Target, antibiotic biosynthesis monooxygenase from Enterobacterales: MSVYIIASLTADPKAIKSIEPVLKELINKSRLENGCVRYDAFLGEKSVTFVEEWTSVDALNQHEKTIHFQALVLEIEKNNMGIEVNFVQSLM

Starting nanobody (VHH): QVQLQESGGGLVQPGGSLRLSCAASGDVSSIERLGWYRQSPGKQRELVATIFSDGDTWHVYSVKGRFTISRENAKNAWYLQMNSLKPEDTGVYYCHALDDDSRESWGQGTQVTVSS

Folding the sequences together gives this model.
Amino acid sequence: MSVYIIASLTADPKAIKSIEPVLKELINKSRLENGCVRYDAFLGEKSVTFVEEWTSVDALNQHEKTIHFQALVLEIEKNNMGIEVNFVQSLM
Amino acid sequence: QVQLQESGGGLVQPGGSLRLSCAASGDVSSIERLGWYRQSPGKQRELVATIFSDGDTWHVYSVKGRFTISRENAKNAWYLQMNSLKPEDTGVYYCHALDDDSRESWGQGTQVTVSS
């Protein structure tokens, strides 16, 4: 069963700018993972919004074990960033 | 549906240890992963550790080497062993499960206070 995620990272604009290489690697590598249907990120003034679709919860679990995912988690911790993760449903 | 109940919190001195338990009931076989989260006063809830259904675990950097997440299949229970506790570990600890249909379950939380 497909998994749909809307996640929001909130931080000072300078902190977001400082981790852009980590974010770009995350996007590029995630799109290559088995079971990744969609992995997009959208930049706001004090936020980054992720729109994700995975083919299964197992695929999402494998994603969360990756080095590129764990690199983002470390940056969130180091920079004391806000993070909100919502599991959502497709309207259609 | 899965229900979660945390226990094991309390007051402990710096350097001390606590073991948190998360007991699950309901459709426990559907759980694909379980995480421990914590919320310190004035901060947002943050992930601490995750254990996946295949047994793999990971822990955030600030607790690595001090905290250990584990599972006891026979009791449908998960644990967070917390050693070398620091004042900054103070907060309400929640267990969180995601099932195979991406449905979330949260426990009610258990208070951990690290103070002299």

Residues are numbered sequentially along each chain, not by an antibody scheme. The structures here are models, and every effect on binding is computed from them rather than measured.

The site is largely helical, running from target V57 to E77, with V3 and F87 on strands alongside. The binder's CDR1 meets target V57, N61 and E64, and its CDR2 surrounds K65 and reaches V73. Framework residues 60 to 62 lie against target L74 and E77, while CDR3 covers V3, V57 and F87. Each variant is compared with the reference, the best design so far, which is initially the starting nanobody.

## Variant 1: D54->F and E104->Q

With D54->F in CDR2 and E104->Q in CDR3, the predicted effect is strongly negative. In the reference, binder D54 forms a salt bridge with target K65, and binder E104 rests against target F87. The variant removes both negative charges and yields no reliable pose. Phenylalanine cannot form the salt bridge, but either mutation could be responsible.

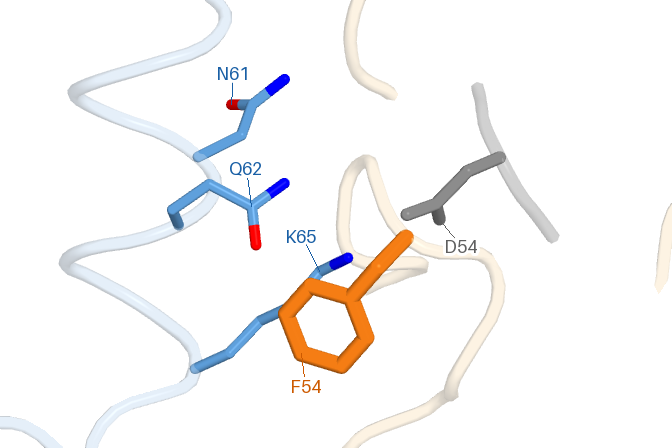
D54->F is overlaid on the earlier pose, with the old side chain in gray, the new one in orange and target N61, Q62 and K65 in blue. Dashes in these pictures mark polar contacts in a single prediction; only those that persist from model to model count as bonds in the text.

## Variant 2: W58->Y and E104->L

Combining W58->Y in CDR2 with E104->L underperforms badly in silico. Binder W58 ordinarily lies against target V73. Tyrosine offers a smaller ring with a hydroxyl, and leucine might seem a natural partner for target F87, yet the complex cannot be modeled with confidence. The two effects cannot be separated.

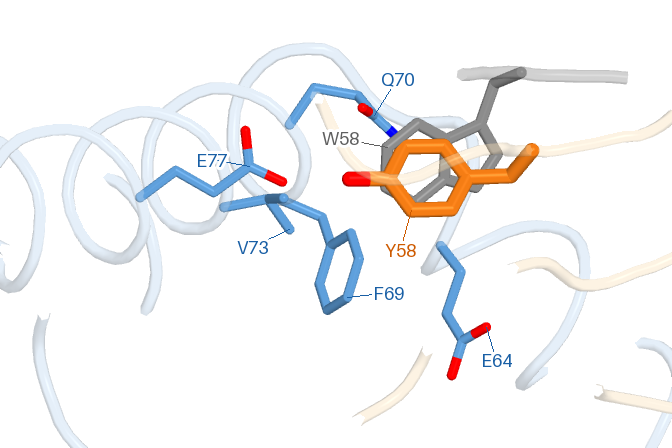
W58->Y is shown with target E64, F69, Q70, V73 and E77.

## Variant 3: L98->F

L98->F in CDR3 is expected to be a much weaker binder. The leucine makes nonpolar contact with both target V57 and F87, and with phenylalanine no dependable pose emerges. Since both side chains are hydrophobic, shape is the likely problem: a broad, rigid ring may not fit where the branched leucine does.

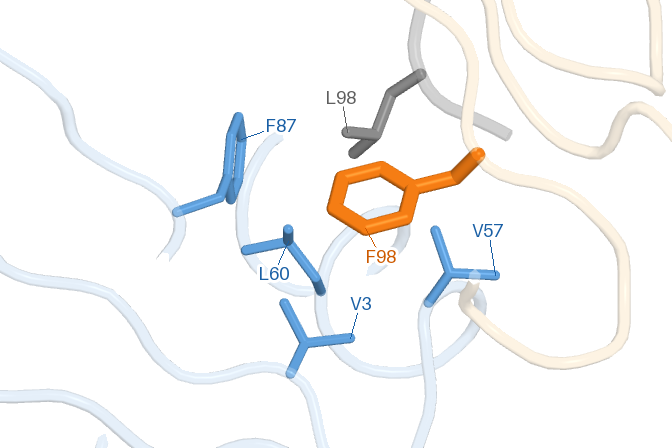
L98->F is shown among target V3, V57, L60 and F87.

## Variant 4: E32->S

E32->S in CDR1 is about level with the reference by the score, and it is not kept. Binder E32 leans on target V57 and uses its backbone to hydrogen-bond with N61. Serine gives up the V57 contact but still bonds to N61, which suggests that the glutamate's length and charge matter little.

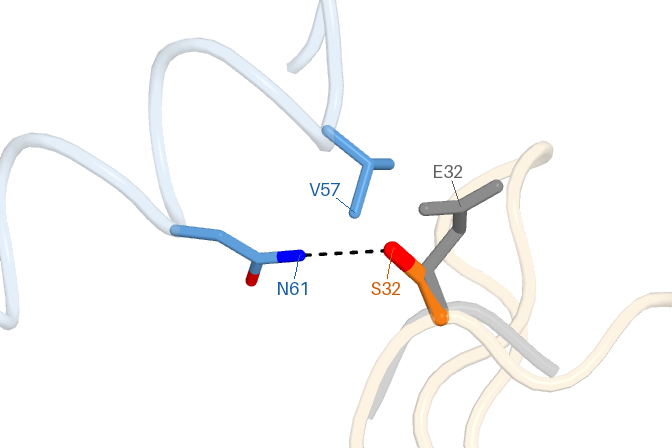
E32->S is shown beside target V57 and N61.

## Variant 5: S102->G

S102->G in CDR3 is computed to be unfavorable. Binder S102 sits against target V3, whereas glycine loses that contact and only grazes V57 and F87. Even a small side chain appears useful here, and glycine may also make the loop more flexible and costlier to order.

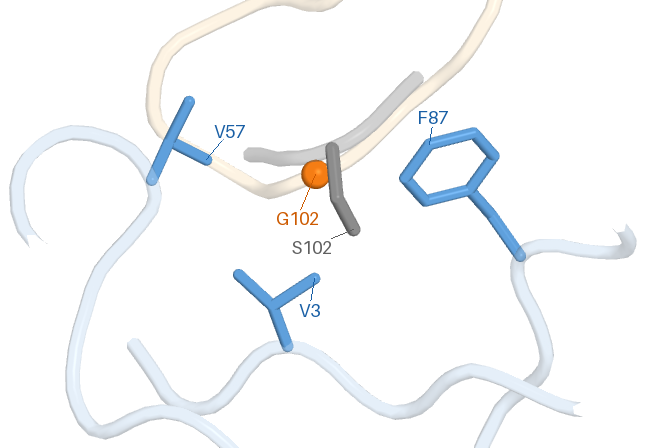
S102->G is shown with target V3, V57 and F87.

## Variant 6: R33->T and D54->G

Pairing R33->T in CDR1 with D54->G is far inferior by the score. Binder R33 lies along target N61 and forms a salt bridge with E64, next to the bridge between binder D54 and target K65. Neither replacement is charged, and the variant finds no convincing pose. Losing two neighboring ion pairs is a plausible cause, though the share of each is unknown.

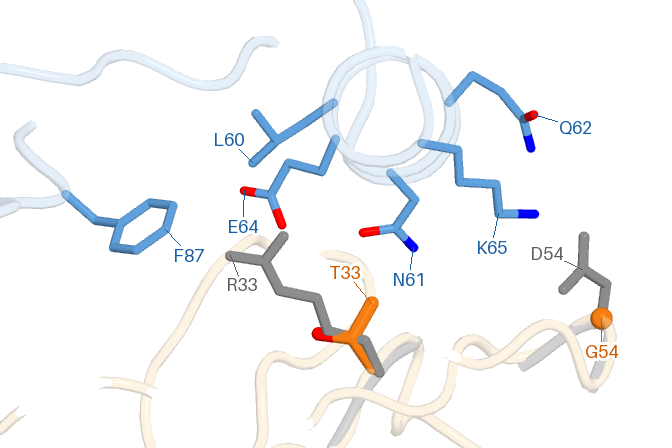
R33->T and D54->G are overlaid on the earlier pose, near target L60, N61, Q62, E64, K65 and F87.

## Variant 7: D54->E

For D54->E alone, the predicted effect is sharply negative. Glutamate keeps the charge and adds just one methylene, yet it holds no consistent contact with the target. The salt bridge to K65 disappears, and nearby binder F52 loses its contact with target E64. This pairing seems to depend on side-chain length as well as charge.

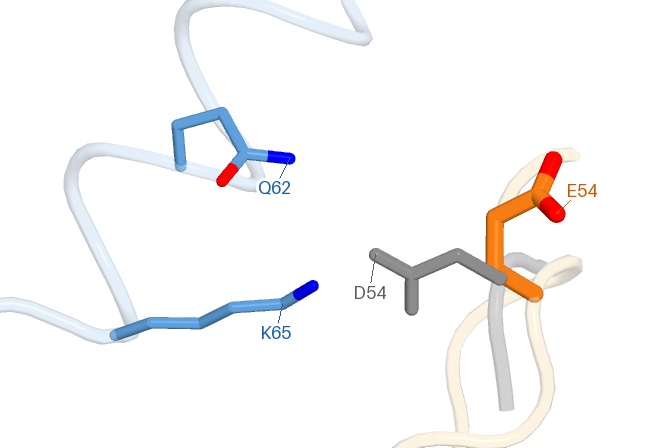
D54->E is shown near target Q62 and K65.

## Variant 8: D99->S and E104->Q

Two CDR3 mutations, D99->S and E104->Q, together underperform by a wide margin in silico. Binder D99 only brushes target V57, while E104 has a fuller contact with F87. With both acids neutralized, the binder cannot be placed reliably. Every variant that changes E104 so far has fared poorly, but each has also carried a second mutation.

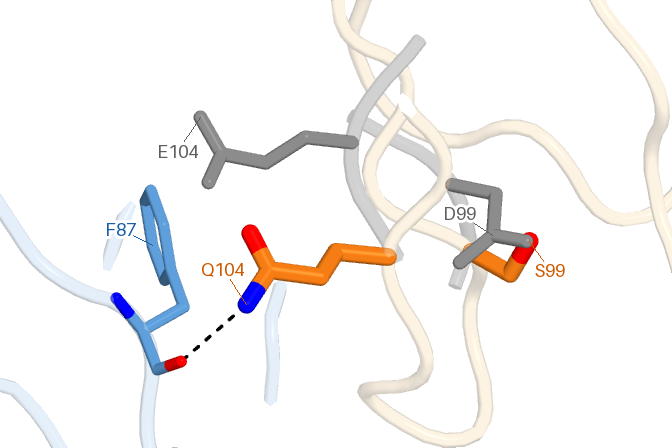
The variant carrying D99->S and E104->Q is shown near target F87.

## Variant 9: D100->S and S102->A

D100->S with S102->A, both in CDR3, is computed to be favorable. This variant becomes the reference, and both mutations carry forward.

The contacts at these positions hardly change: binder S100 skims target V57 as the aspartate did, and A102 keeps the contact with V3. Alanine's methyl group may suit valine better than a hydroxyl does, while preserving the side-chain carbon that glycine lacked. Removing a charge near V57 could also help. Neither mutation can be credited alone.

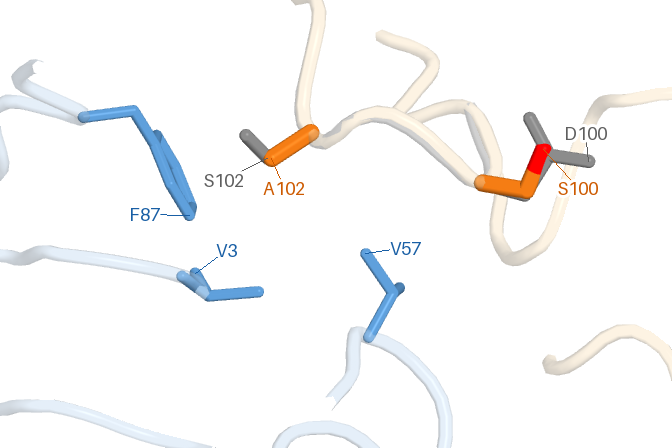
D100->S and S102->A are shown with target V3, V57 and F87.

## Variant 10: E104->Q

On its own, E104->Q is expected to give a much weaker binder. Glutamine still rests against target F87 and adds a hydrogen bond to its backbone, and binder H96 gains a contact with F87 too. These contacts do not explain the result. The glutamate's charge may matter in some less direct way, and this mutation could have been enough to account for variants 1 and 8.

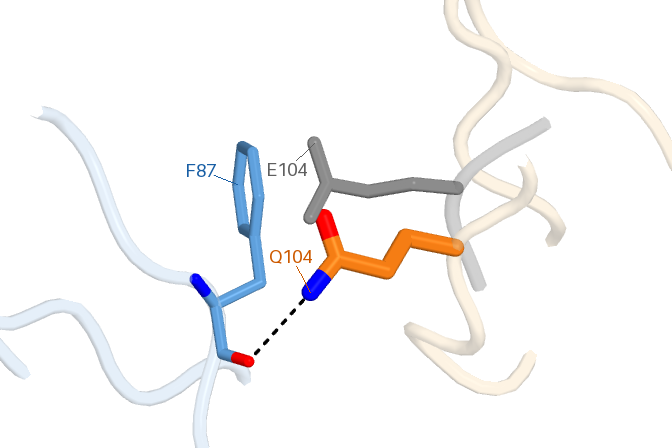
E104->Q is shown beside target F87.

## Variant 11: F52->L and S100->T

F52->L in CDR2 with S100->T in CDR3 is markedly inferior by the score. The ring of binder F52 spans target N61, E64 and K65, but leucine reaches only N61. T100 remains peripheral, grazing target M1 and V57.

The pose also shifts. Binder Y61 gains contact with target E77, and H96 with F87. However, binder Q44 loses the hydrogen bond it makes to the backbone of target I83 in the reference, and W58 loses both its packing and its hydrogen bond with Q70. The smaller residue at 52 is the likelier cause, although it is not isolated.

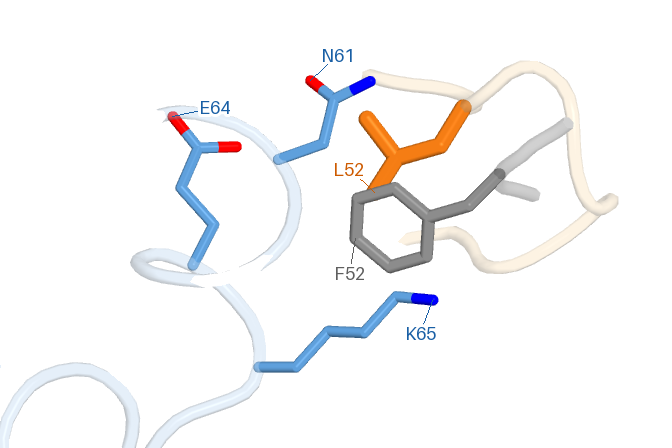
F52->L is shown with target N61, E64 and K65.

## Variant 12: R33->K and L98->R

The combination of R33->K and L98->R is computed to be unfavorable. Binder K33 keeps the salt bridge with target E64 but no longer lies along N61. R98 leaves target V57, contacts L60 and F87, hydrogen-bonds to N61 and forms its own bridge to E64.

Elsewhere, binder Q44 gains contact with target G82, and A102 with F87. Against that, the hydrogen bonds from binder E32 to N61 and from Q44 to I83 vanish, as does the F52 contact with E64. Binder E46 also comes close to the like-charged target E77. The new interactions apparently fail to repay this disruption.

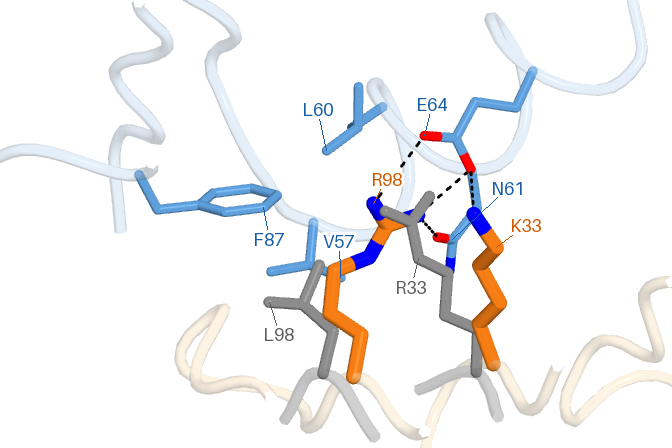
R33->K and L98->R are shown among target V57, L60, N61, E64 and F87.

## Variant 13: D54->S

D54->S underperforms severely in silico. Serine is small and polar but cannot form a salt bridge with target K65, and no trustworthy pose is found. Read together with D54->E, this suggests that the position needs both a negative charge and the short reach of aspartate.

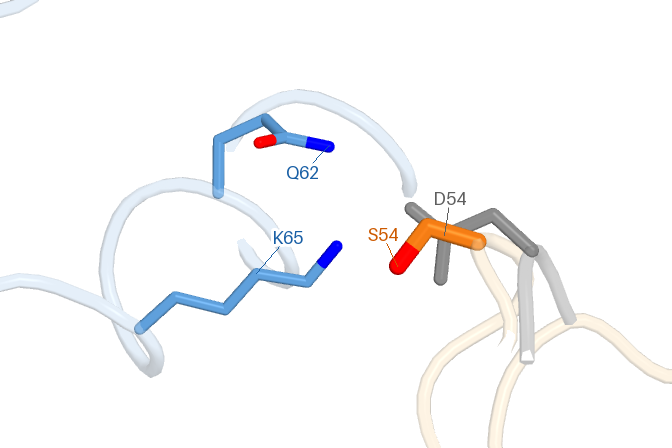
D54->S is overlaid on the earlier pose, near target Q62 and K65.

## Variant 14: F52->T

The predicted effect of F52->T is large and negative. A short, polar side chain replaces the ring that covered target N61, E64 and K65, and the binder's placement becomes uncertain. This single mutation supports the idea that a broad surface is needed here, probably to lie over the aliphatic portions of those polar side chains.

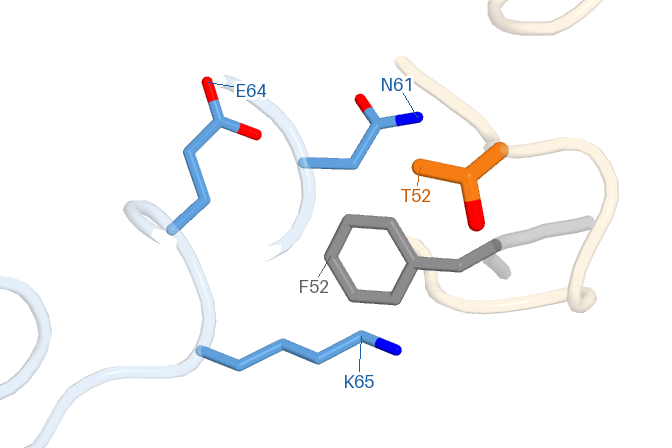
F52->T is shown with target N61, E64 and K65.

## Variant 15: D101->S

D101->S in CDR3 is computed to be roughly neutral, so the reference stays. Aspartate and serine alike make only glancing contact with target M1. At this edge of the interface, the charge seems to make little difference.

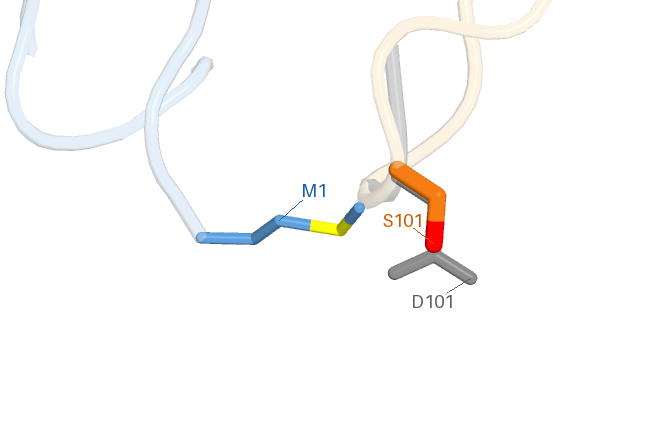
D101->S is shown near target M1.

## Variant 16: F52->L and D99->L

A variant with F52->L and D99->L is expected to be a far weaker binder. Leucine at 99 might in principle build on the aspartate's faint contact with target V57, but no reliable pose is available to check this. The result fits the other replacements of binder F52, while leaving the effect of D99->L unresolved.

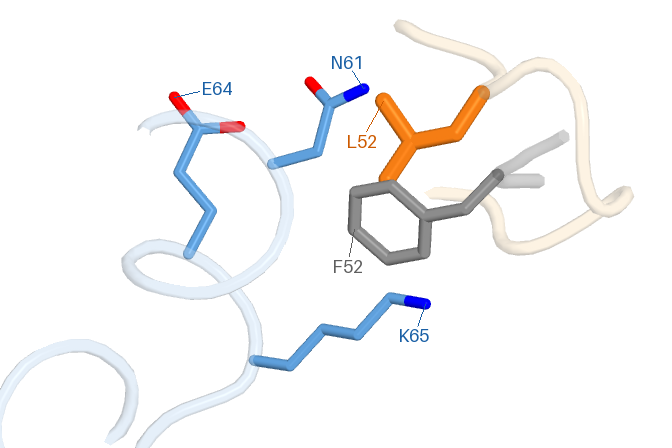
F52->L is shown beside target N61, E64 and K65.

## Variant 17: W58->F

W58->F is superior by the score and becomes the reference. Binder W58 lies against target Q70 and V73 and hydrogen-bonds to Q70. Phenylalanine keeps both packing contacts and gives up the hydrogen bond, which therefore appears dispensable. The compact, nonpolar ring may simply fit better. Tyrosine was tried only alongside E104->L, so variant 2 does not show that a smaller ring is unsuitable.

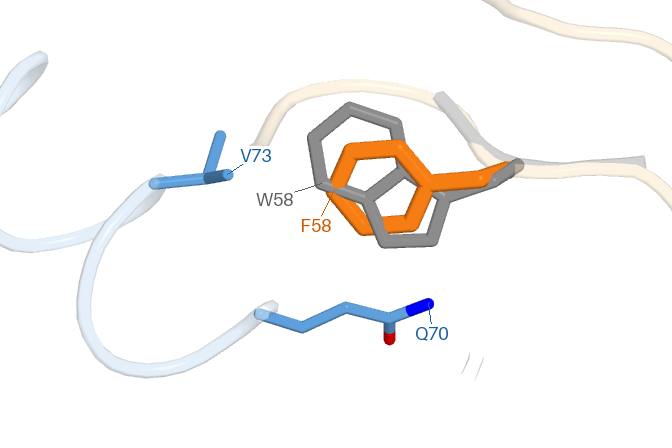
W58->F is shown against target Q70 and V73.

## The final design

The best design overall carries W58->F, D100->S and S102->A. It far outperforms the starting nanobody in silico, and its interface is modeled with confidence.

Final sequence: QVQLQESGGGLVQPGGSLRLSCAASGDVSSIERLGWYRQSPGKQRELVATIFSDGDTFHVYSVKGRFTISRENAKNAWYLQMNSLKPEDTGVYYCHALDSDARESWGQGTQVTVSS

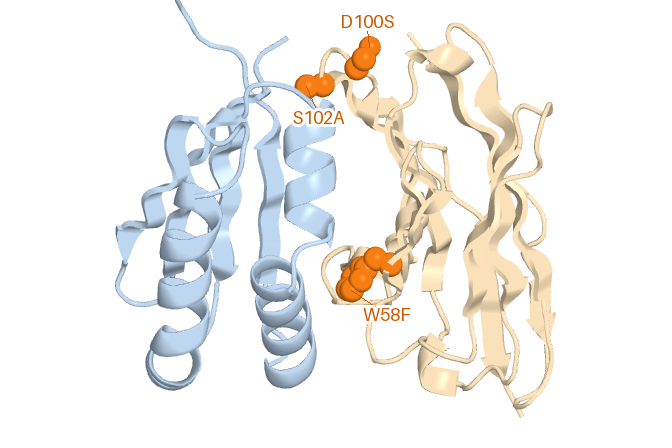
The final complex is shown with the target in pale blue, the binder in pale orange and the side chains that differ from the start as orange spheres.

The predictions favor a binder that grips target N61, E64 and K65 with a broad ring at 52 and a short acid at 54. Binder R33 and D56 add salt bridges to E64 and K65, although neither was varied alone. The framework contributes too, with residues 60 to 62 holding target L74 and E77, and Q44 bonding to the backbone of I83.

On the nonpolar surfaces, the models prefer modest side chains: phenylalanine at binder position 58 against target Q70 and V73, leucine at 98 against V57 and F87, and a small residue such as alanine at 102 against V3. Glutamate is favored at 104, for reasons the contacts leave unclear. Positions 32 and 101 tolerate serine, and serine at 100 is favorable together with A102.

The predictions argue against shrinking F52, lengthening or neutralizing D54, enlarging L98, placing glycine at 102 or neutralizing E104, even when the change appears to add contacts.